Designing a minibinder against DNA polymerase III subunit chi

The surface covered by the binder consisted mostly of loops, with a tryptophan contributed by a helix. Leucine, phenylalanine and proline side chains lay there among charged residues, several of them acidic. This surface belonged to DNA polymerase III subunit chi from Acidobacteriota, and the sequence used may represent just one domain of the protein.

Target sequence: MARLELHPLPGAKRAAEVADLAARLHGERRRVVIWVSDEGRARILDDFLWTSDKLAFLPHAVWAEGVDVADEPVVLVSRPANPNRADVLLVGDGLPPLDWAASFAEVHDLVAPGEAGEERRAHWQQLTSSGADAEPTR

The starting design was a 66-residue minibinder that met the target with its third and fourth helices.

Starting sequence: MSEEEIRKALREMKEKEGPDKTLEEFLKVFEGDKDEIVIFLNELYKKFRNDPEIKRFLREIHRRLQ

This is the structural model for those sequences.
């Protein structure tokens, strides 16, 4: 069953918080898949991860045709796939398919206050009503 | 130094020395400046994104730097 971790997103800097969570999970030696809504968004987040803090070594790759990512600790995907056999899903952008997200041992998302956050919580509520453990964070 | 010259050097260090001794050499070259070593590792990882063996080697070096 997937453990769901919902983290507060206090401001509009989602990419920075995703980078911090990815770095934390990598420091804990977890293998991570980061969901992005499309290939364009994946390239934007990839550029951000390389440039936001050059003193933070966060090895990662974008999954694309012809790129071998099986050994990568952190992989960005824009389709439901687990090419690095990760046990953690981190939501970078958008909302991933629930059936696919449920296949991970842990799922992490960032939830803003207000109506935007309520939409994300409603999405994830479907996962917890199917028997997955939910653990709101903070 | 060309990408191929850097690749050859990294492969020689990987095969002849391994990550522990390679880190010791980086510490000597960068005069103990761990931040410069991390910046260098980031540049190499991005440059050799299509070389899994070099990327694994770079990850092992970074793990030892921590």
């Amino acid at each position: 069953m997937a453990r769901l971790e919902l983290h507060p997103l206090p401001g509009a800097k989602r990419a920075a918080e995703v980078a911090d969570l990815a770095a934390r999970l990598h420091g804990e030696r977890r293998r991570v898949v980061i969901w992005v809504s499309d290939e364009g968004r994946a390239r934007i987040l990839d550029d951000f991860l390389w440039t936001s803090d050059k003193l933070a070594f966060l090895p990662h790759a974008v999954w694309a045709e012809g790129v071998d990512v099986a050994d990568e600790p952190v992989v960005l995907v824009s389709r439901p796939a687990n090419p690095n056999r990760a046990d953690v899903l981190l939501v970078g952008d958008g909302l991933p398919p629930l059936d696919w997200a449920a296949s991970f041992a842990e799922v992490h998302d960032l939830v803003a206050p207000g109506e935007a956050g309520e939409e994300r919580r409603a999405h994830w509520q479907q996962l917890t009503s199917s028997g997955a453990d939910a653990e709101p964070t903070r | 130094m060309s990408e191929e010259e850097i690749r050859k050097a990294l492969r020689e260090m990987k095969e002849k020395e391994g990550p522990d001794k390679t880190l010791e050499e980086f510490l000597k070259v960068f005069e103990g400046d761990k931040d410069e070593i991390v910046i260098f590792l980031n540049e190499l990882y991005k440059k050799f994104r299509n070389d899994p063996e070099i990327k694994r080697f770079l990850r092992e070096i970074h793990r030892r730097l921590q």

All structures and outcomes here were computed, and none was checked by experiment. Each variant was made from, and compared with, the best design so far, called the parent. Mutations always refer to binder positions.

Variant 1. Y45H changed a tyrosine in helix 3 that lay against the target's W50, F57, P59 and E72 and hydrogen-bonded to E72. When it was introduced, predicted binding weakened greatly. The variant could not be placed on the target with confidence. Histidine is shorter and more polar than tyrosine, so it probably could not both cover the nonpolar patch and reach the glutamate.

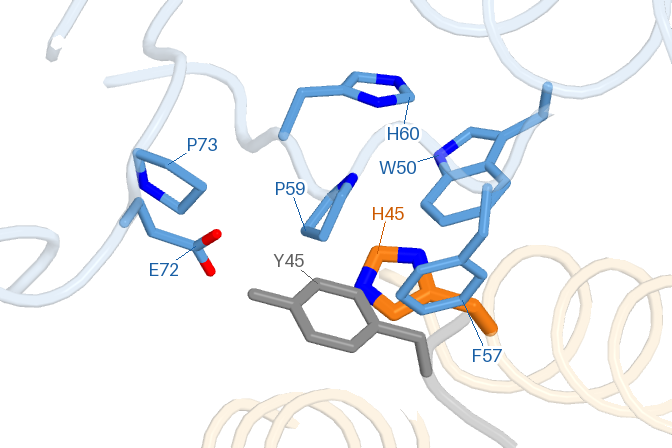
Y45H is shown with target W50, F57, P59 and E72, with the old side chain gray, the new one orange and target residues blue. These views use one predicted model apiece and draw its polar contacts as dashes; the text counts only contacts that most of the models share.

Variant 2. K55N replaced a helix 4 lysine that formed a salt bridge with the target's E72. In a word, the prediction was worse. The asparagine only grazed E72. Being short and uncharged, it could not keep the ion pair, which likely explained the loss.

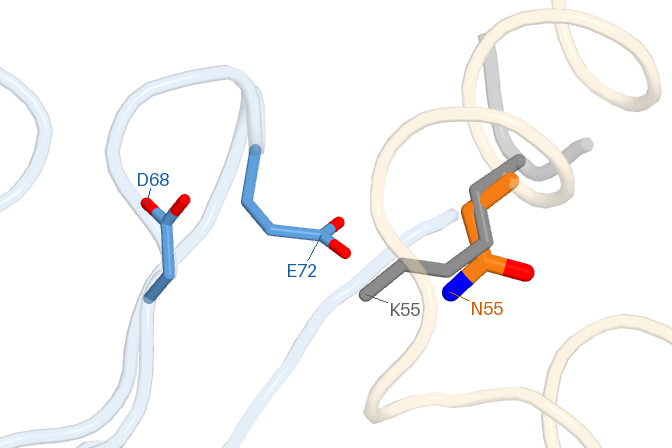
K55N is shown with target D68 and E72.

Variant 3. D35N+P52L altered a helix 3 aspartate that rested on the target's L55 and a helix 4 proline that just brushed the target's D68. In this binder, the pair left predicted binding about the same, and the parent was retained. N35 still rested on L55, and L52 now lay against D68. The contact with leucine apparently needed no negative charge, while a nonpolar group beside an aspartate had little to offer.

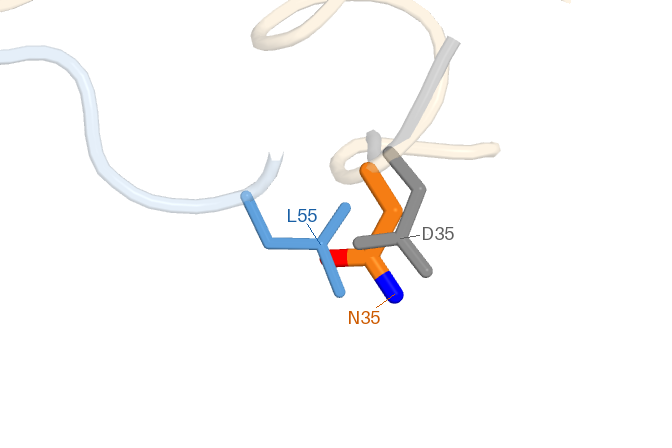
D35N is shown with target L55.

Variant 4. R56F+L58I changed two helix 4 residues: an arginine paired with the target's D71 and a leucine in slight contact with the target's F57. With these introduced, modelled binding stayed about level, and neither was kept. F56 had no lasting contact, whereas I58 settled against F57. Either the salt bridge mattered little or the closer packing made up for it.

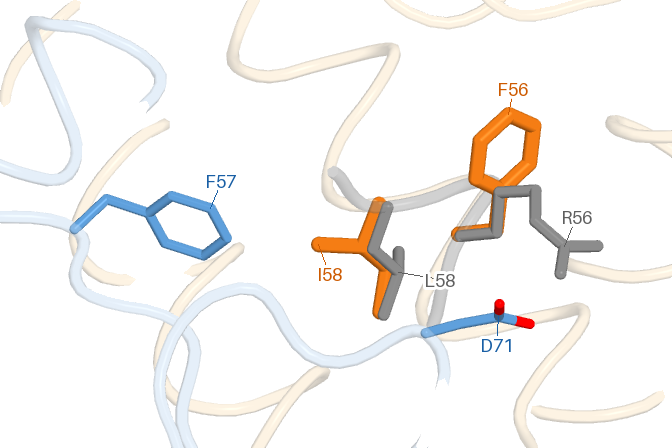
R56F+L58I is shown with target F57 and D71.

Variant 5. L41I+R63E changed a helix 3 leucine that lay against the target's F57 and a helix 4 arginine close to the target's R29, another positive charge. The computed verdict was better, and this variant became the parent. I41 kept the contact with F57, and E63 made no persistent contact. Relief of charge repulsion was a plausible reason, as was a better fit of the branched isoleucine, but neither mutation was tested alone.

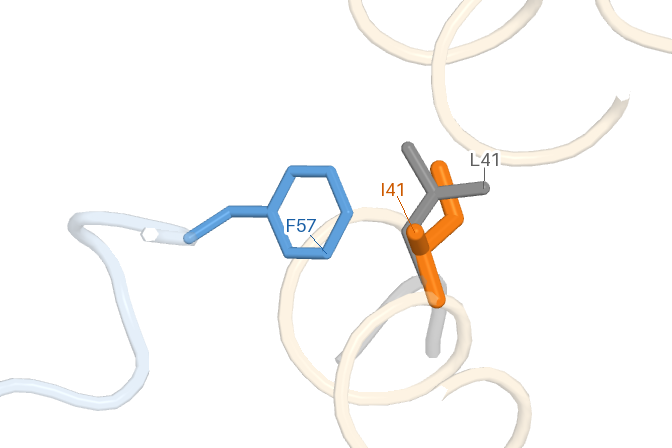
L41I is shown with target F57.

Variant 6. P52K+R56N replaced the binder proline at the edge of the target's D68 and the arginine that bridged to the target's D71. Together they reduced predicted binding. K52 formed a salt bridge with D68, while N56 scarcely reached D71. One ion pair had been traded for another, so the contacts alone did not explain the decline. Losing a proline that may have helped start helix 4 was one possible cost.

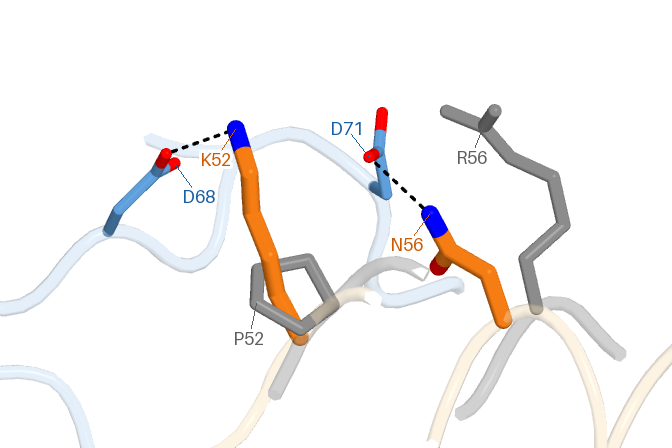
P52K+R56N is shown with target D68 and D71.

Variant 7. L58Q altered the helix 4 leucine that lightly touched the target's F57. Once it was introduced, expected binding weakened. Glutamine touched F57 just as lightly, so the interface offered no clear explanation. The leucine may have supported the binder's own hydrophobic packing, a role that a polar amide would fill poorly.

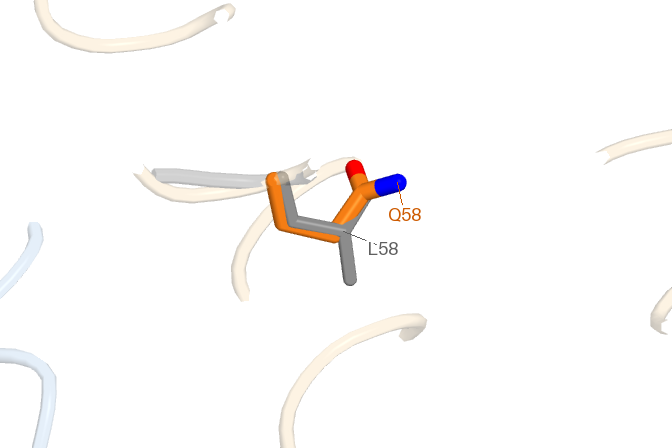
L58Q is shown, with no target residue near enough to be drawn.

Variant 8. R59N replaced a helix 4 arginine that lay along the target's P59, D71 and P73 and hydrogen-bonded to the backbone of D71. Summed up briefly, the prediction was much worse. No reliable bound arrangement emerged. Arginine can lay its long chain against proline rings while its tip donates hydrogen bonds, and asparagine was probably too short to do both.

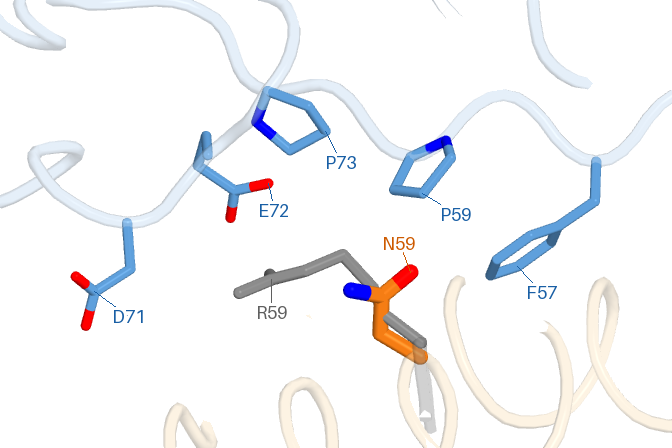
R59N is shown with target P59, D71 and P73.

Variant 9. Y45T+K55R changed both binder residues that bonded to the target's E72, including the tyrosine that also covered the target's W50, F57 and P59. In this binder, the pair sharply reduced predicted binding. The position of the binder on the target became uncertain. Arginine preserved the positive charge, so the missing tyrosine ring was the likelier cause, in line with variant 1, although K55R was not tested separately.

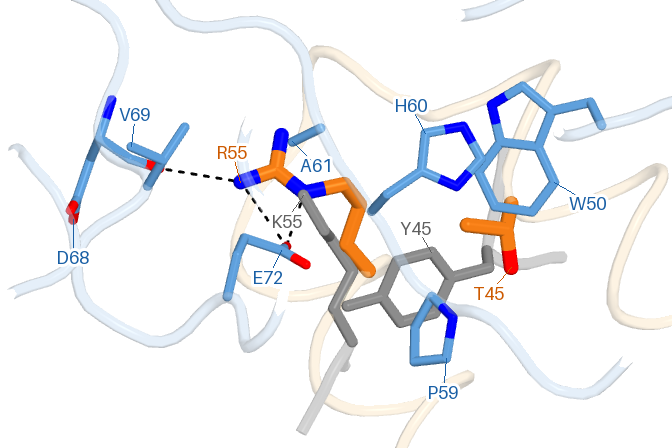
Y45T+K55R is shown with target W50, P59 and E72.

Variant 10. R56H removed the binder arginine that paired with the target's D71. With it introduced, predicted binding stayed about the same, and the parent stood. Histidine made no consistent contact with the target. This single mutation suggested that the salt bridge was dispensable, perhaps because exposed charges are already well stabilized by water.

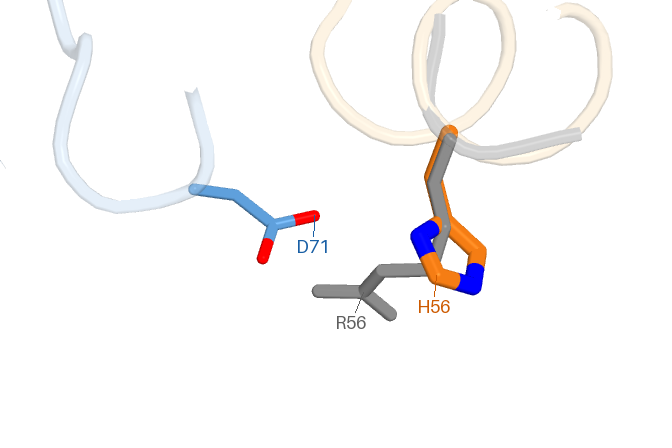
R56H is shown with target D71.

Variant 11. Y45Q+R56Y replaced the tyrosine that spanned the target's W50, F57, P59 and E72, along with the arginine that bridged to the target's D71. The computed verdict was far worse. Q45 retained only the contact with W50, and Y56 hardly met D71. Elsewhere, binder K55 gained a hydrogen bond to the backbone of target H60, and binder N42 lost its contact with F57. Since position 56 had tolerated other rings, the loss of Y45 probably did most of the damage.

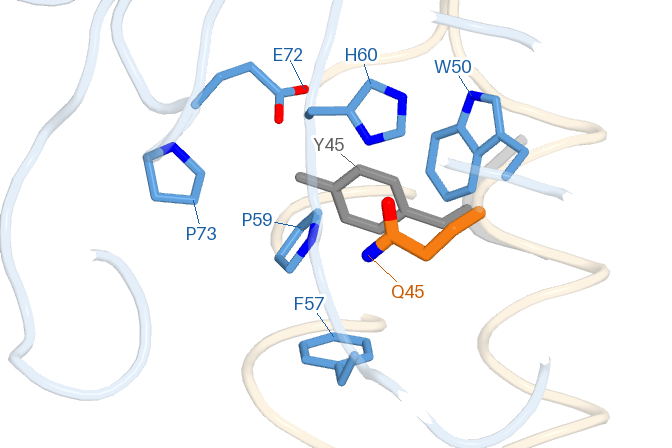
Y45Q is shown with target W50, F57, P59, H60 and E72.

Variant 12. N50I+P52Y changed a binder loop asparagine with no regular target contact and the nearby proline that skimmed the target's D68. These mutations greatly reduced modelled binding. I50 remained out of steady contact, while Y52 lay against D68 and hydrogen-bonded to its backbone. The added contacts could not account for the decline. Asparagine often stabilizes the turn between helices, so the binder's local shape may have suffered, but the two effects were not separated.

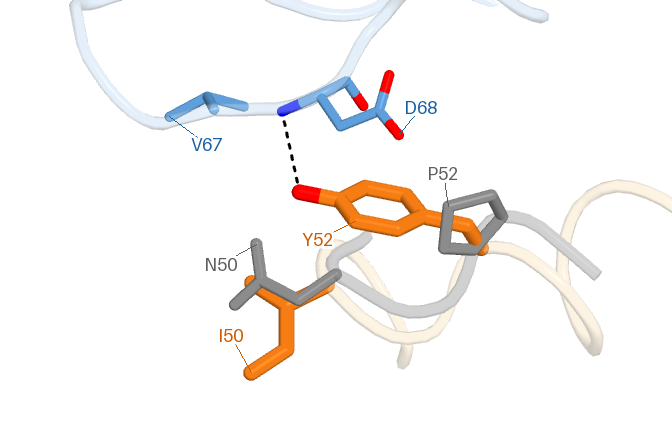
N50I+P52Y is shown with target V67 and D68.

Variant 13. E31G+L44S altered a glutamate in a binder loop and a leucine in helix 3, neither in steady contact with the target. When they were introduced, predicted binding improved, and the variant became the parent. Neither new residue engaged the target, so the contacts left the gain unexplained. Either mutation might have subtly changed how the binder presented helix 3.

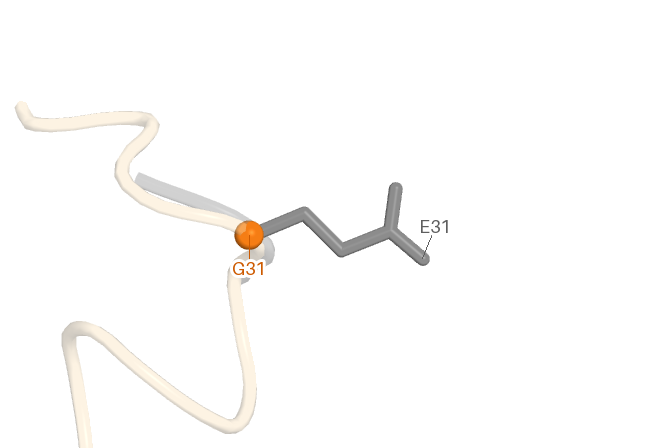
E31G is shown, with no target residue within drawing range.

Variant 14. I39A+P52N changed a helix 3 isoleucine that rested on the target's L55 and the helix 4 proline, which had no stable target contact in this parent. In a word, the prediction was neutral, and the pair was not carried forward. A39 only brushed the target's K54, and N52 hydrogen-bonded to the backbone of the target's D68. Binder V38 gained contact with target A56, while binder R59 lost a salt bridge to target D71. Small gains and losses may have cancelled.

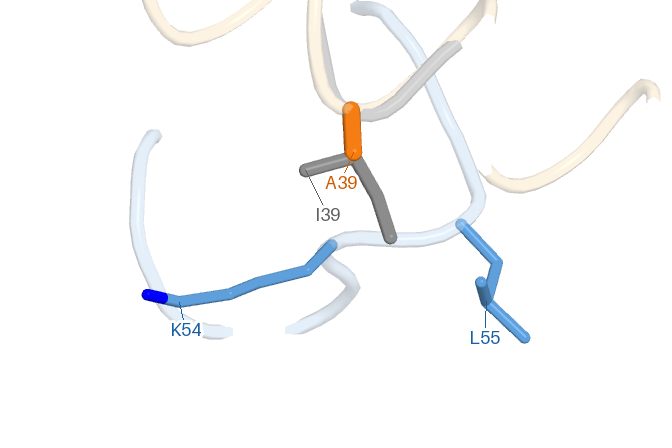
I39A is shown with target K54 and L55.

Variant 15. D35T+K55I replaced the aspartate lying against the target's L55 and the lysine paired with the target's E72. In this binder, the combination severely weakened expected binding. No trustworthy placement on the target was found. Losing the salt bridge probably contributed, as in variant 2. The larger drop might also have reflected two β-branched residues, which can sit less comfortably in helices.

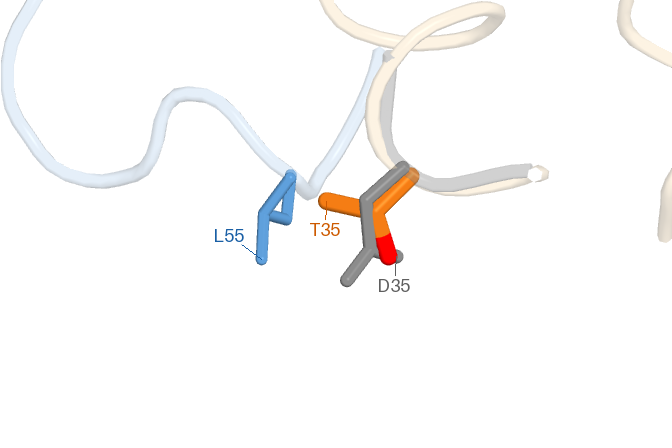
D35T is shown with target L55, with the variant laid onto the earlier design's pose.

Variant 16. N42K changed a helix 3 asparagine that touched the target's F57 and hydrogen-bonded to the backbone of the target's K54. With it introduced, predicted binding improved, and the mutation was kept. The lysine hydrogen-bonded to the backbone of target W50, D53, K54 and A56, and lay against W50, A56 and F57. Its length likely let the charged amino group reach a cluster of carbonyl oxygens while its hydrocarbon stem covered nonpolar surface.

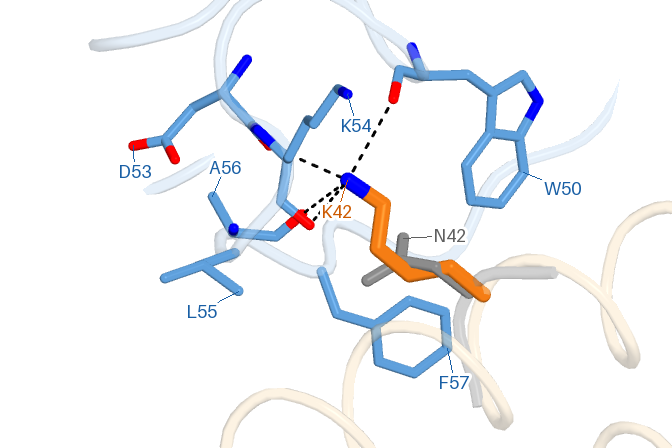
N42K is shown with target W50, D53, K54, A56 and F57.

Variant 16 was the best design overall, carrying E31G+L41I+N42K+L44S+R63E. Its predicted binding was far better than that of the starting design, and its interface was modelled with confidence.

Final sequence: MSEEEIRKALREMKEKEGPDKTLEEFLKVFGGDKDEIVIFIKESYKKFRNDPEIKRFLREIHERLQ

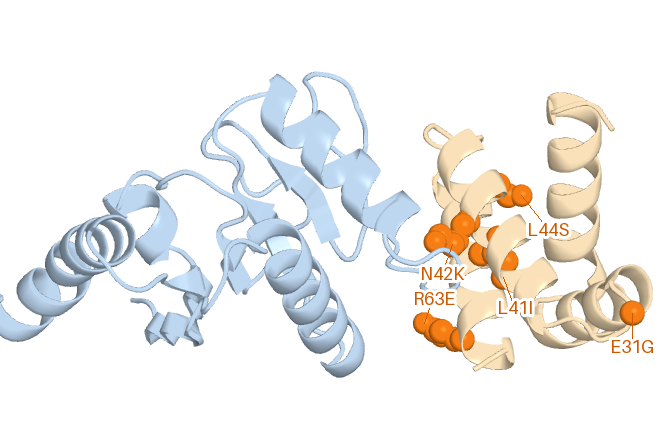
The final complex is shown with the target pale blue, the binder pale orange and the side chains that differ from the start as orange spheres.

For this target, the predictions favored an interface built around binder positions 42, 45, 55 and 59. Position 45 called for tyrosine, with its ring against the target's W50, F57 and P59 and a hydrogen bond to E72. Position 42 did better with lysine, which reached the target backbone between W50 and A56. Lysine at 55 supplied a positive partner for the target's E72, and arginine at 59 combined packing against the target's prolines with bonding to D71.

Around these, binder D35, V38 and I39 covered target L55, I41 and H62 met target F57, and K46 met target W50. The predictions favored keeping position 58 hydrophobic and allowed some freedom at 56. Glutamate at 63, isoleucine at 41, glycine at 31 and serine at 44 were supported only in the pairs in which they arrived.

The predictions argued against smaller polar residues at 45, against short neutral ones at 55 and 59, and, more tentatively, against a positive charge near the target's R29. New contacts with the target's D68 never came with a predicted gain, so they were no reason to give up the residues already in place.